Scientist: The target is a transposase IS200-like domain-containing protein from an unclassified Pseudofrankia, or possibly one domain of it: MAGGVWVLIGRADRLLAGSGRPETSVEDYRRVWAAFGRFCDRVGVVEPVPDHIAMFLIDDGADVRALTAWQRFKRRAVTCLFAIDETGVFPGPVRTKKQSGVPAQFAGEFGLRSA

The starting binder is an antibody Fv: VH: DVQLQESGPSLVKPSQTLSLTCSVTGDSVANNIWSWIRKFPGNRLEYMGFVNKNGHTHYNPSLKSRISITRDTSKNQYYLDLNSVTTEDTATYYCANWYLEYWGQGTLVTVSA VL: DIVLTQSPATLSVTPGNSVSLSCRASQSINNILHWYQQKSHESPRLLIKYANQLQSGIPSRFSGSGSGTDFTLSINSVETEDFGMYFCQQLSPFLATFGGGTKLEIK

Co-folded model of the target and the binder:
Amino acid sequence: MAGGVWVLIGRADRLLAGSGRPETSVEDYRRVWAAFGRFCDRVGVVEPVPDHIAMFLIDDGADVRALTAWQRFKRRAVTCLFAIDETGVFPGPVRTKKQSGVPAQFAGEFGLRSA
Amino acid sequence: DVQLQESGPSLVKPSQTLSLTCSVTGDSVANNIWSWIRKFPGNRLEYMGFVNKNGHTHYNPSLKSRISITRDTSKNQYYLDLNSVTTEDTATYYCANWYLEYWGQGTLVTVSA
Amino acid sequence: DIVLTQSPATLSVTPGNSVSLSCRASQSINNILHWYQQKSHESPRLLIKYANQLQSGIPSRFSGSGSGTDFTLSINSVETEDFGMYFCQQLSPFLATFGGGTKLEIK
């Protein structure tokens, strides 16, 4: 994540503003991204990687085996941040074969895998 | 300044439950994620598990049937219970935060008849 | 499980000389690799986070490098207080694991 997490959040916010999403959705993304940025600052992460999504959620009190709807939104919102970093575009909301290209490495659950 | 202090017995008999307490000062147990780690003779470190801010736990699979981590936020303490111990559980036990930045001083527990 | 292999197991050095300690991961862990020092009768002390981020209060003679699977802790001009055990550690959200350690001892 070049330039650090706050630079990426700034880019993502500009793309989000142009996305046509409802204002309540826009504010939810902004709230989660700000919380993620503060998490990165608190734990000393300058250039986060996708593994930090799970750390962020667990640090916030999640049971990763039983996420709430809000915690699933948090996961999606930070995943979008990494997808924007990779692709330069905000992932689309459509869930068909032709949906916006979220790269496979960012589309899964937490980035954790059992050995 | 966060400080952690382990307490509990130094000697436990085989087949019994090893029970340790971590007392936390300088932070609230309710506000963070807390871990147990042990160091065996021969300097091998093993992460045992954690309890998160909502009381949810995650355990090392090698210990899952025997381990319990609990907390008492009113006493600002969290606990380790390890059931059915053997001499192979002899180790120095540490409490620490989840990020392993703050460690207790460690307590040696010997499992012996 | 991610296995961290540290080498050498023991490293003898005369104070004033420089050393490098190796940690190798069984699969890529990106930069999520931390280094600890543990002296006799003390708790582990965090030296470096995320492969190369020197922690506050740690002398600048310590540095870290690497990413993916191969990581190095370097100590320029070893001082007598540096002798002890050194561990690498990866932080998985569910299961942290540690290397077997390198004992740094006086030659």
């Amino acid at each position: 994540m070049a330039g650090g997490v706050w630079v990426l959040i700034g880019r993502a916010d500009r793309l989000l503003a142009g996305s046509g999403r409802p204002e309540t959705s826009v504010e939810d993304y902004r709230r989660v991204w700000a919380a993620f940025g503060r998490f990165c600052d608190r734990v000393g992460v300058v250039e986060p990687v996708p593994d930090h999504i799970a750390m962020f959620l667990i640090d916030d009190g999640a049971d990763v085996r039983a996420l709430t709807a809000w915690q699933r939104f948090k996961r999606r919102a930070v995943t979008c941040l990494f997808a924007i970093d990779e692709t330069g575009v905000f992932p689309g909301p459509v869930r068909t074969k032709k949906q916006s290209g979220v790269p496979a490495q960012f589309a899964g659950e937490f980035g954790l895998r059992s050995a | 300044d966060v400080q952690l202090q382990e307490s509990g017995p130094s000697l436990v008999k085989p087949s019994q439950t090893l029970s340790l307490t971590c007392s936390v000062t300088g932070d609230s147990v309710a506000n963070n994620i807390w871990s147990w780690i042990r160091k065996f003779p021969g300097n091998r470190l093993e992460y045992m598990g954690f309890v998160n801010k909502n009381g949810h736990t995650h355990y090392n699979p090698s210990l899952k049937s025997r381990i319990s981590i609990t907390r008492d936020t009113s006493k600002n303490q969290y606990y380790l219970d390890l059931n059915s111990v053997t001499t192979e559980d002899t180790a120095t036990y540490y409490c620490a935060n989840w990020y392993l930045e703050y460690w207790g001083q460690g307590t040696l527990v010997t499992v012996s008849a | 499980d991610i296995v961290l292999t540290q080498s050498p197991a023991t490293l003898s050095v005369t104070p004033g000389n420089s050393v490098s300690l190796s940690c190798r991961a069984s699969q890529s862990i990106n930069n999520i690799l931390h280094w600890y020092q543990q002296k006799s009768h003390e708790s582990p002390r965090l030296l470096i986070k995320y492969a190369n981020q020197l922690q506050s209060g740690i002398p600048s003679r310590f540095s870290g490098s690497g990413s993916g699977t191969d990581f190095t802790l370097s100590i320029n001009s070893v001082e007598t207080e540096d002798f002890g055990m050194y561990f690498c550690q990866q932080l998985s959200p569910f299961l942290a694991t540690f290397g077997g350690g390198t004992k740094l001892e006086i030659k």

Where do they meet?

Colleague: All structures and outcomes here are computed, not measured. Numbering is sequential along each chain; binder residues carry VH or VL, and all others belong to the target. The site centers on a helix bearing Met55, Ile58 and Asp59, met by both CDR3 loops. CDR-H2 reads the following loop, Gly61 to Arg65, while VL covers the opposite flank, Val43 to His52.

Scientist: The first step is VH Trp98Tyr. What does it do?

Colleague: The CDR-H3 tryptophan rests against Met55, Ile58 and Asp59. The variant is predicted to bind more tightly and becomes the incumbent, the design that further swaps build on. Tyrosine only grazes Met55 and Ile58, so added contact isn't the explanation; perhaps the smaller ring fits more easily beside the helix.

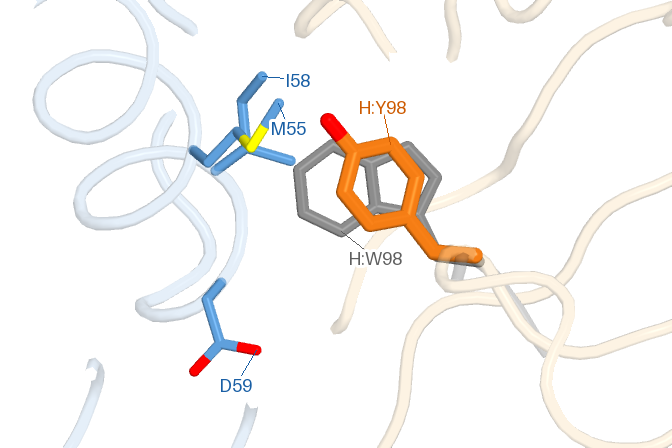
VH Trp98Tyr beside Met55, Ile58 and Asp59, with the old side chain gray, the new one orange and target residues blue. Each close-up shows one of several predicted models, with close polar atoms joined by dashes; a bond that most other predictions lack is treated as absent in the text.

Scientist: And VH His56Phe?

Colleague: This CDR-H2 histidine lies against Asp63. The calculation favors the swap, and it is kept. Phenylalanine meets the same residue, which suggests that a ring's packing surface matters more here than histidine's polar nitrogens.

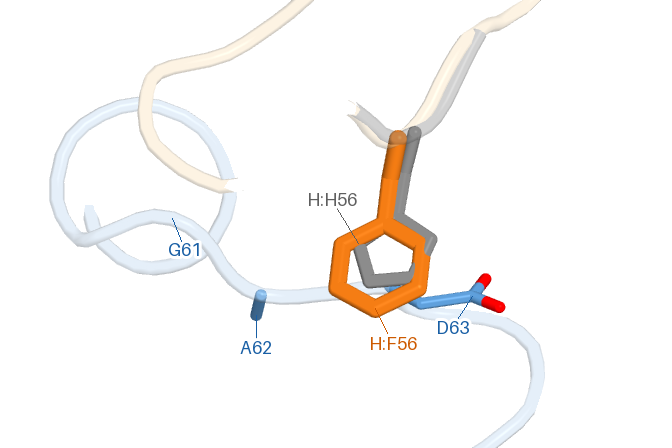
VH His56Phe with target Gly61, Ala62 and Asp63.

Scientist: What about VH Asn32Gly together with VH Asn54Gly?

Colleague: VH Asn32 has no lasting target contact, while VH Asn54 touches Gly61 and hydrogen-bonds to its backbone. The pair is superior by the score and carries forward. VH Gly32 makes no steady contact either, and VH Gly54 merely brushes Gly61. Glycine may let the loops bend more comfortably, outweighing the lost bond, but neither swap can be credited alone.

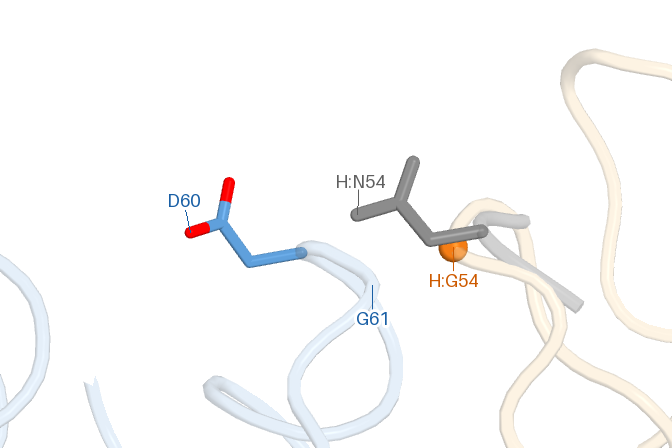
VH Asn54Gly near target Asp60 and Gly61.

Scientist: How do VH Asn52Asp and VL Asn30Leu fare?

Colleague: VH Asn52 hydrogen-bonds to the backbone of Ile58 and Ala62 and sits against Gly61; VL Asn30 touches Val49. This step is predicted to be severely damaging, so the incumbent stays. The leucine still meets Val49, but the aspartate loses both bonds and hardly reaches Ile58 or Ala62. Aspartate lacks the amide's hydrogen-bond donor and brings negative charge to an acidic stretch, making it the likelier culprit, though it isn't tested alone.

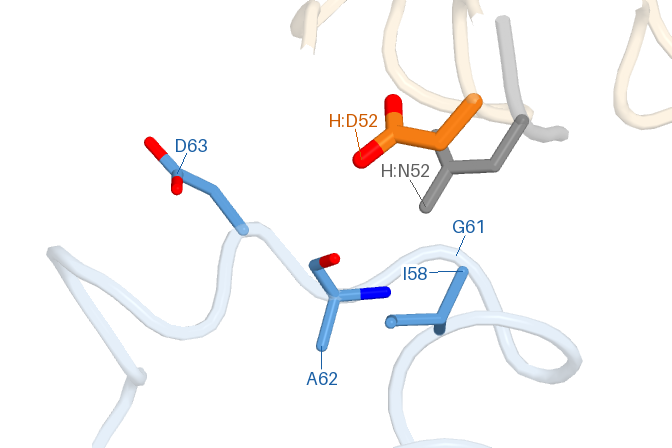
VH Asn52Asp among target Ile58, Gly61, Ala62 and Asp63.

Scientist: What happens with VL Lys49Tyr plus VL Tyr50Asp?

Colleague: The framework lysine hydrogen-bonds to the Val43 backbone, and the CDR-L2 tyrosine covers Gly44 and Val45. The variant is predicted to bind far more weakly and is dropped. It cannot be placed reliably on the target, so its contacts are unknown. Putting a charge where a ring covered nonpolar surface could be costly, as could the bulk of VL Tyr49.

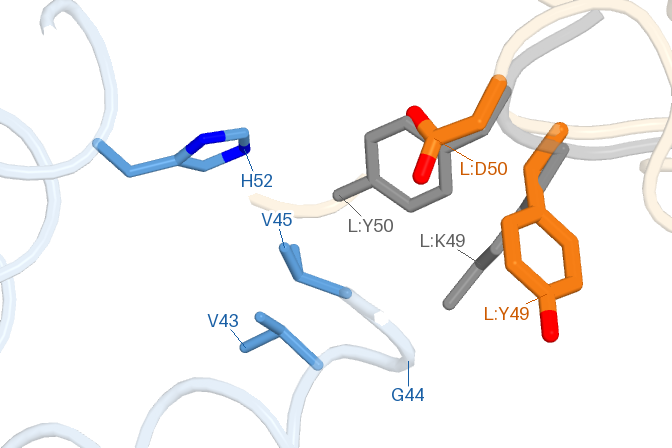
VL Lys49Tyr and VL Tyr50Asp laid onto the earlier design's pose, with target Val43, Gly44, Val45 and His52.

Scientist: And VL Lys49Met by itself?

Colleague: This again replaces the lysine bonded to Val43. The swap is predicted to be harmless, with no gain to displace the incumbent. Methionine only skims Val43, so that hydrogen bond looks dispensable, and its loss alone probably doesn't explain the previous step.

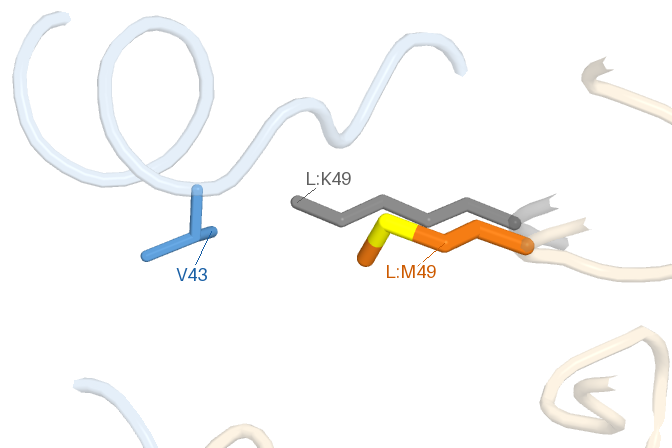
VL Lys49Met next to target Val43.

Scientist: What does VL Ser92Met do?

Colleague: The CDR-L3 serine makes glancing contact with Met55. The calculation disfavors this swap, and it is discarded. Methionine leans on Asp51, while packing against Met55 passes from VL Leu91 to VH Tyr99. A long, greasy side chain may be a poor neighbor for that acidic residue.

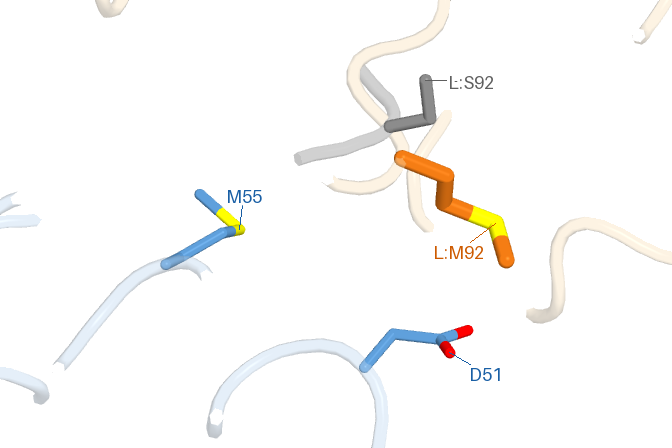
VL Ser92Met with target Asp51 and Met55.

Scientist: And next door, VL Leu91Thr?

Colleague: The leucine presses against Met55. The score is essentially level, and the incumbent stands. Threonine scarcely reaches Met55, but VH Tyr99 picks up contact there, possibly compensating.

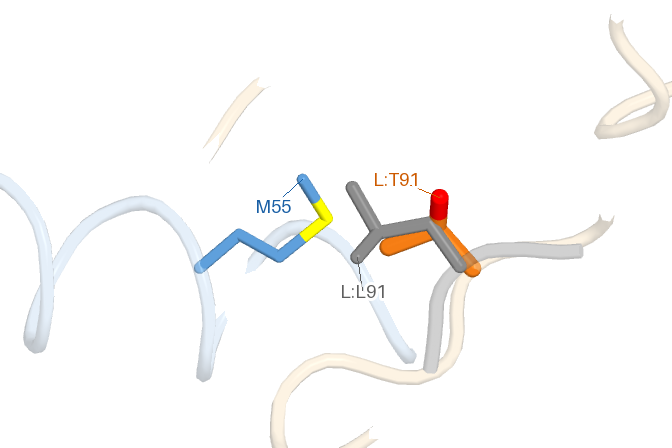
VL Leu91Thr beside target Met55.

Scientist: How about VH Ile33Pro with VL Leu91Gln?

Colleague: The CDR-H1 isoleucine contacts Ile58 and Asp59, and the leucine contacts Met55. Together the swaps are predicted to be advantageous, giving a new incumbent. Proline retains Asp59, glutamine retains Met55, and VH Asn52 now also nestles against Ile58. VH Lys53 gives up its packing and backbone bond at Asp59 for a salt bridge with Asp60, and no longer sits near the like-charged Arg42. That better charge pairing may explain the gain, though I can't assign it to either swap.

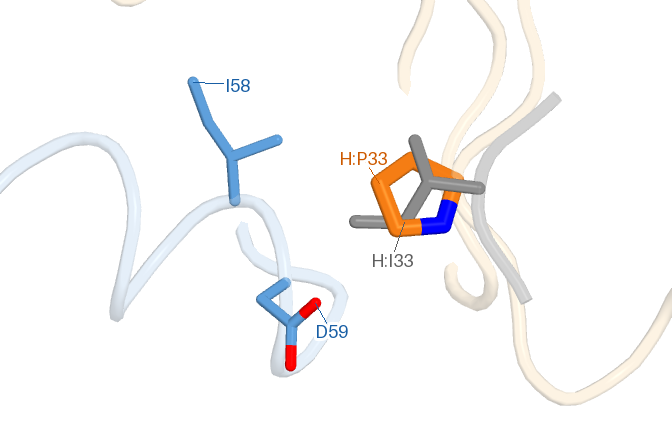
VH Ile33Pro beside target Ile58 and Asp59.

Scientist: What comes of VH Asn52Thr?

Colleague: The asparagine holds its two backbone bonds and touches Ile58 and Gly61. Threonine is inferior by the score and isn't kept. It preserves only the Gly61 contact. The Asp60 salt bridge and the contact of VH Phe56 with Ala62 also go, although VH Thr57 gains a backbone hydrogen bond to Arg65. Like the aspartate variant, this suggests that the site needs the amide's particular reach and bonding pattern.

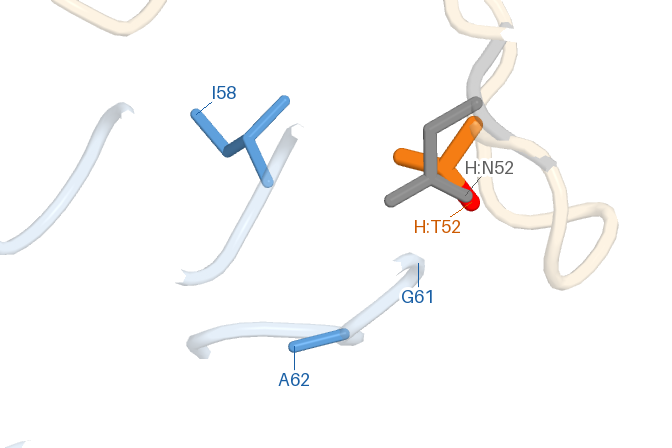
VH Asn52Thr with target Ile58, Gly61 and Ala62.

Scientist: In CDR-L1, what about VL Ile32Val?

Colleague: The isoleucine lies against Val49 and His52. Valine is predicted to be tolerated, without displacing the incumbent. Both contacts become faint, while VH Tyr99 gains packing on Met55. Close packing at this spot seems optional.

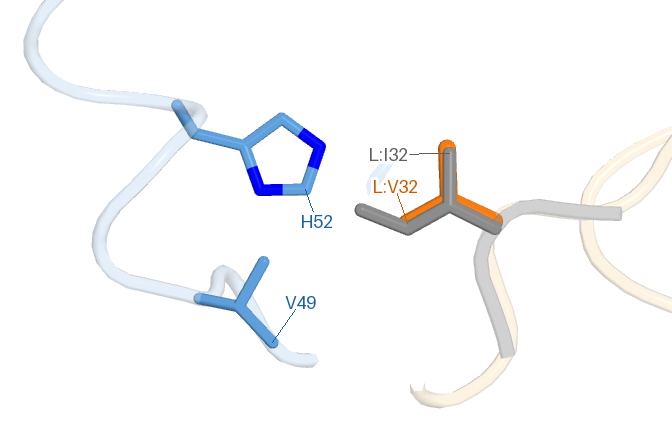
VL Ile32Val near target Val49 and His52.

Scientist: And VH Asn31Asp?

Colleague: This CDR-H1 asparagine has no stable contact with the target. Predicted binding is about the same, so asparagine stays. Aspartate finds no partner either, which probably explains the indifference, although VH Tyr98 loses its packing on Met55.

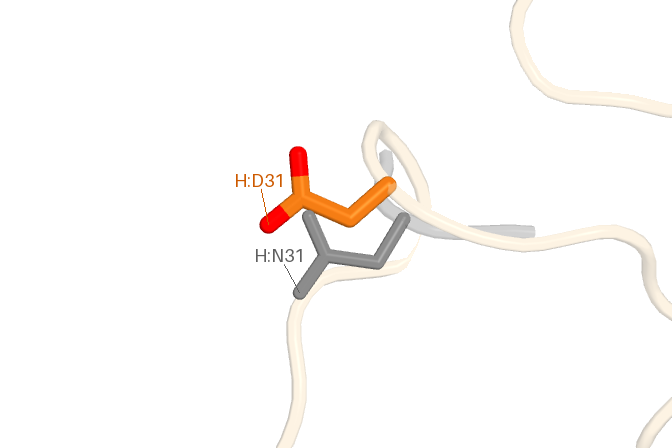
VH Asn31Asp, with no target residue close enough to draw.

Scientist: Suppose VL Asn30His accompanies VL Ile32Val?

Colleague: Both original residues touch Val49, and the isoleucine also meets His52. The calculation has no real preference, and the incumbent remains. Histidine keeps the Val49 contact while valine's contacts loosen. VL Tyr50 gains a hydrogen bond to His52 and VH Tyr99 reaches Met55, with no evident net benefit.

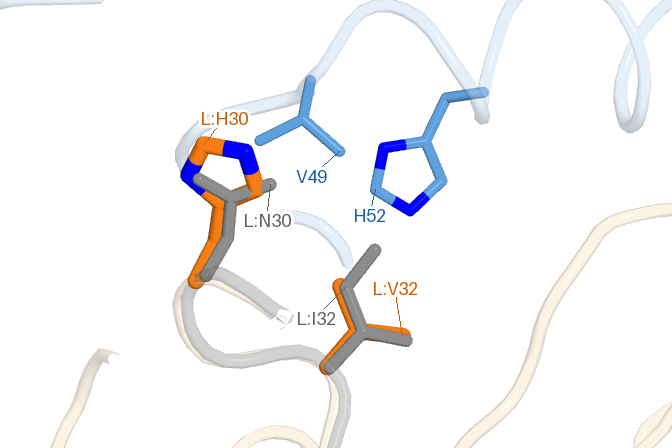
VL Asn30His and VL Ile32Val with target Val49 and His52.

Scientist: What does VL Ile32Gln give?

Colleague: It replaces the same isoleucine against Val49 and His52. The swap is predicted to be neutral and is left out. Glutamine rests on His52 alone, suggesting that this position needn't be hydrophobic.

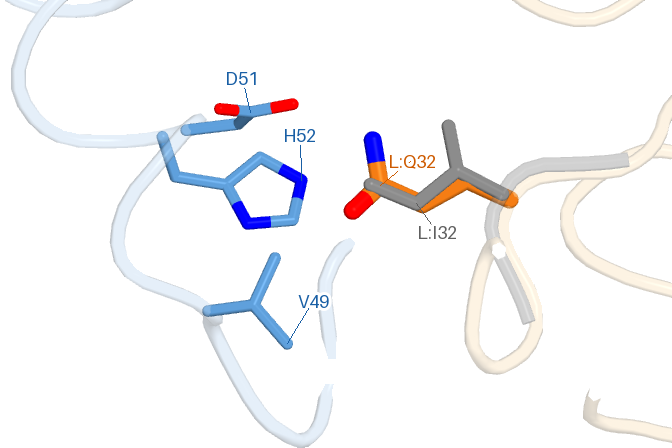
VL Ile32Gln among target Val49, Asp51 and His52.

Scientist: And VL Asn30His alone?

Colleague: The asparagine sits against Val49. By the score, histidine is neither superior nor inferior, so it isn't adopted. It makes the same contact, and its ring apparently adds little.

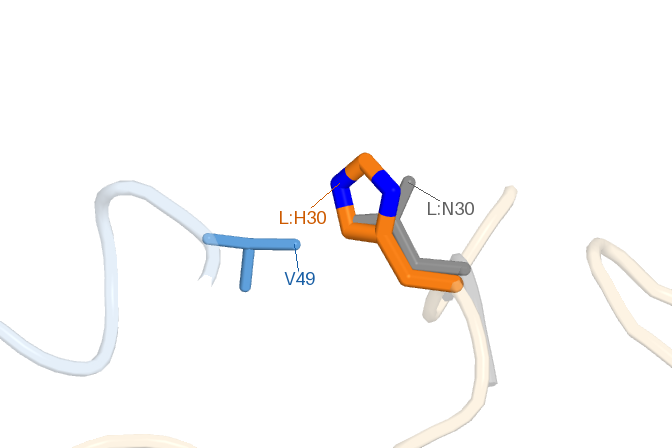
VL Asn30His beside target Val49.

Scientist: How does VL Ile29Val with VL Ile32Val compare?

Colleague: VL Ile29 has no persistent target contact, whereas VL Ile32 meets Val49 and His52. Trimming both is predicted to be harmless, but the incumbent holds. VL Val29 likewise has no steady partner and VL Val32 just brushes its two, so the missing methyl groups seem to matter little.

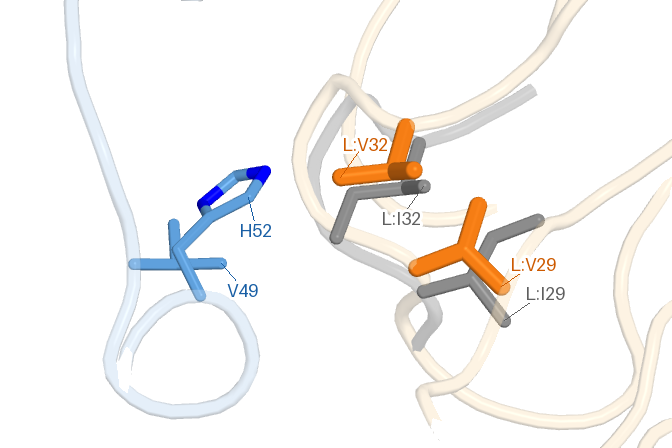
VL Ile29Val and VL Ile32Val with target Val49 and His52.

Scientist: And VH Asn31Asp combined with VL Ile32Val?

Colleague: Of the old residues, only the isoleucine steadily engages the target, at Val49 and His52. Predicted binding hardly moves, and neither swap is retained. Aspartate remains unpartnered, valine touches lightly, and VH Tyr99 gains Met55, much as the separate swaps would suggest.

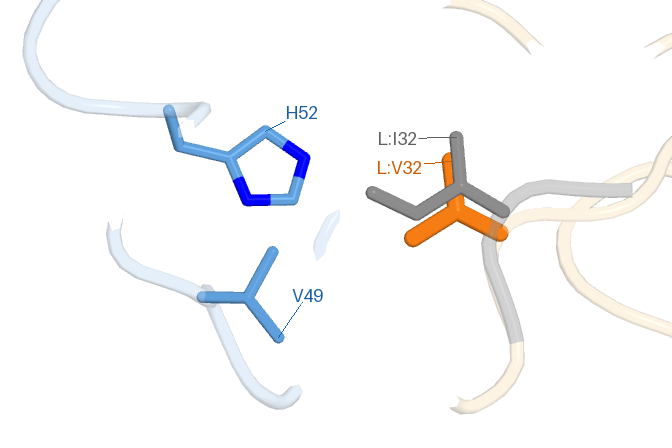
VL Ile32Val beside target Val49 and His52.

Scientist: Which design is best overall?

Colleague: The one carrying VH Asn32Gly, VH Ile33Pro, VH Asn54Gly, VH His56Phe, VH Trp98Tyr and VL Leu91Gln. It is far superior to the start by the score, and its interface is predicted with confidence: VH: DVQLQESGPSLVKPSQTLSLTCSVTGDSVANGPWSWIRKFPGNRLEYMGFVNKGGFTHYNPSLKSRISITRDTSKNQYYLDLNSVTTEDTATYYCANYYLEYWGQGTLVTVSA VL: DIVLTQSPATLSVTPGNSVSLSCRASQSINNILHWYQQKSHESPRLLIKYANQLQSGIPSRFSGSGSGTDFTLSINSVETEDFGMYFCQQQSPFLATFGGGTKLEIK

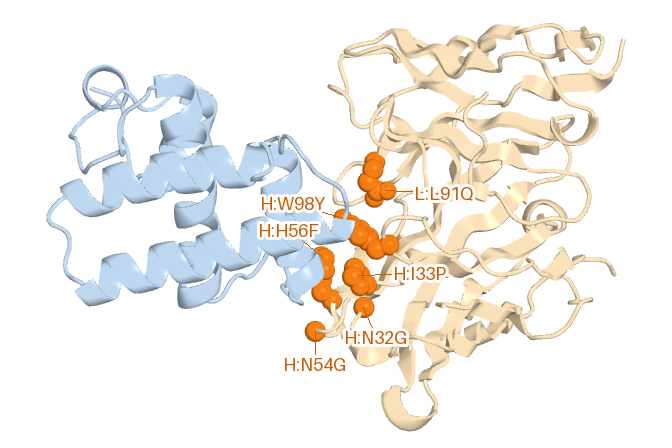
The final complex, with the target pale blue, the binder pale orange and side chains that differ from the start as orange spheres.

Scientist: So what does this target want from a binder?

Colleague: The predictions favor rings around its hydrophobic center. VH Tyr98, VH Phe50 and VL Phe94 surround Ile58, while VL Pro93 and VL Gln91 help cover Met55. VH Tyr99 lies on Phe39 and Val43 and hydrogen-bonds to Asp59, which VH Pro33 also touches. Several of these are never varied, so their importance is inferred from contacts. Bigger isn't always better: tyrosine outranks tryptophan at VH 98.

Along the adjoining loop, they favor an amide at VH 52 to bond with the target backbone, a positive VH Lys53 facing Asp60, and phenylalanine at VH 56, supported by the glycine pair at VH 32 and 54. On the other flank, VL Tyr50 covers Gly44 and Val45, and VL Gln53 bonds to the Gly44 backbone. Histidine at VL 30, valine or glutamine at VL 32 and methionine at VL 49 are tolerated without gain.

The predictions argue against replacing VH Asn52, putting methionine in place of the small VL Ser92, or combining VL Lys49Tyr with VL Tyr50Asp.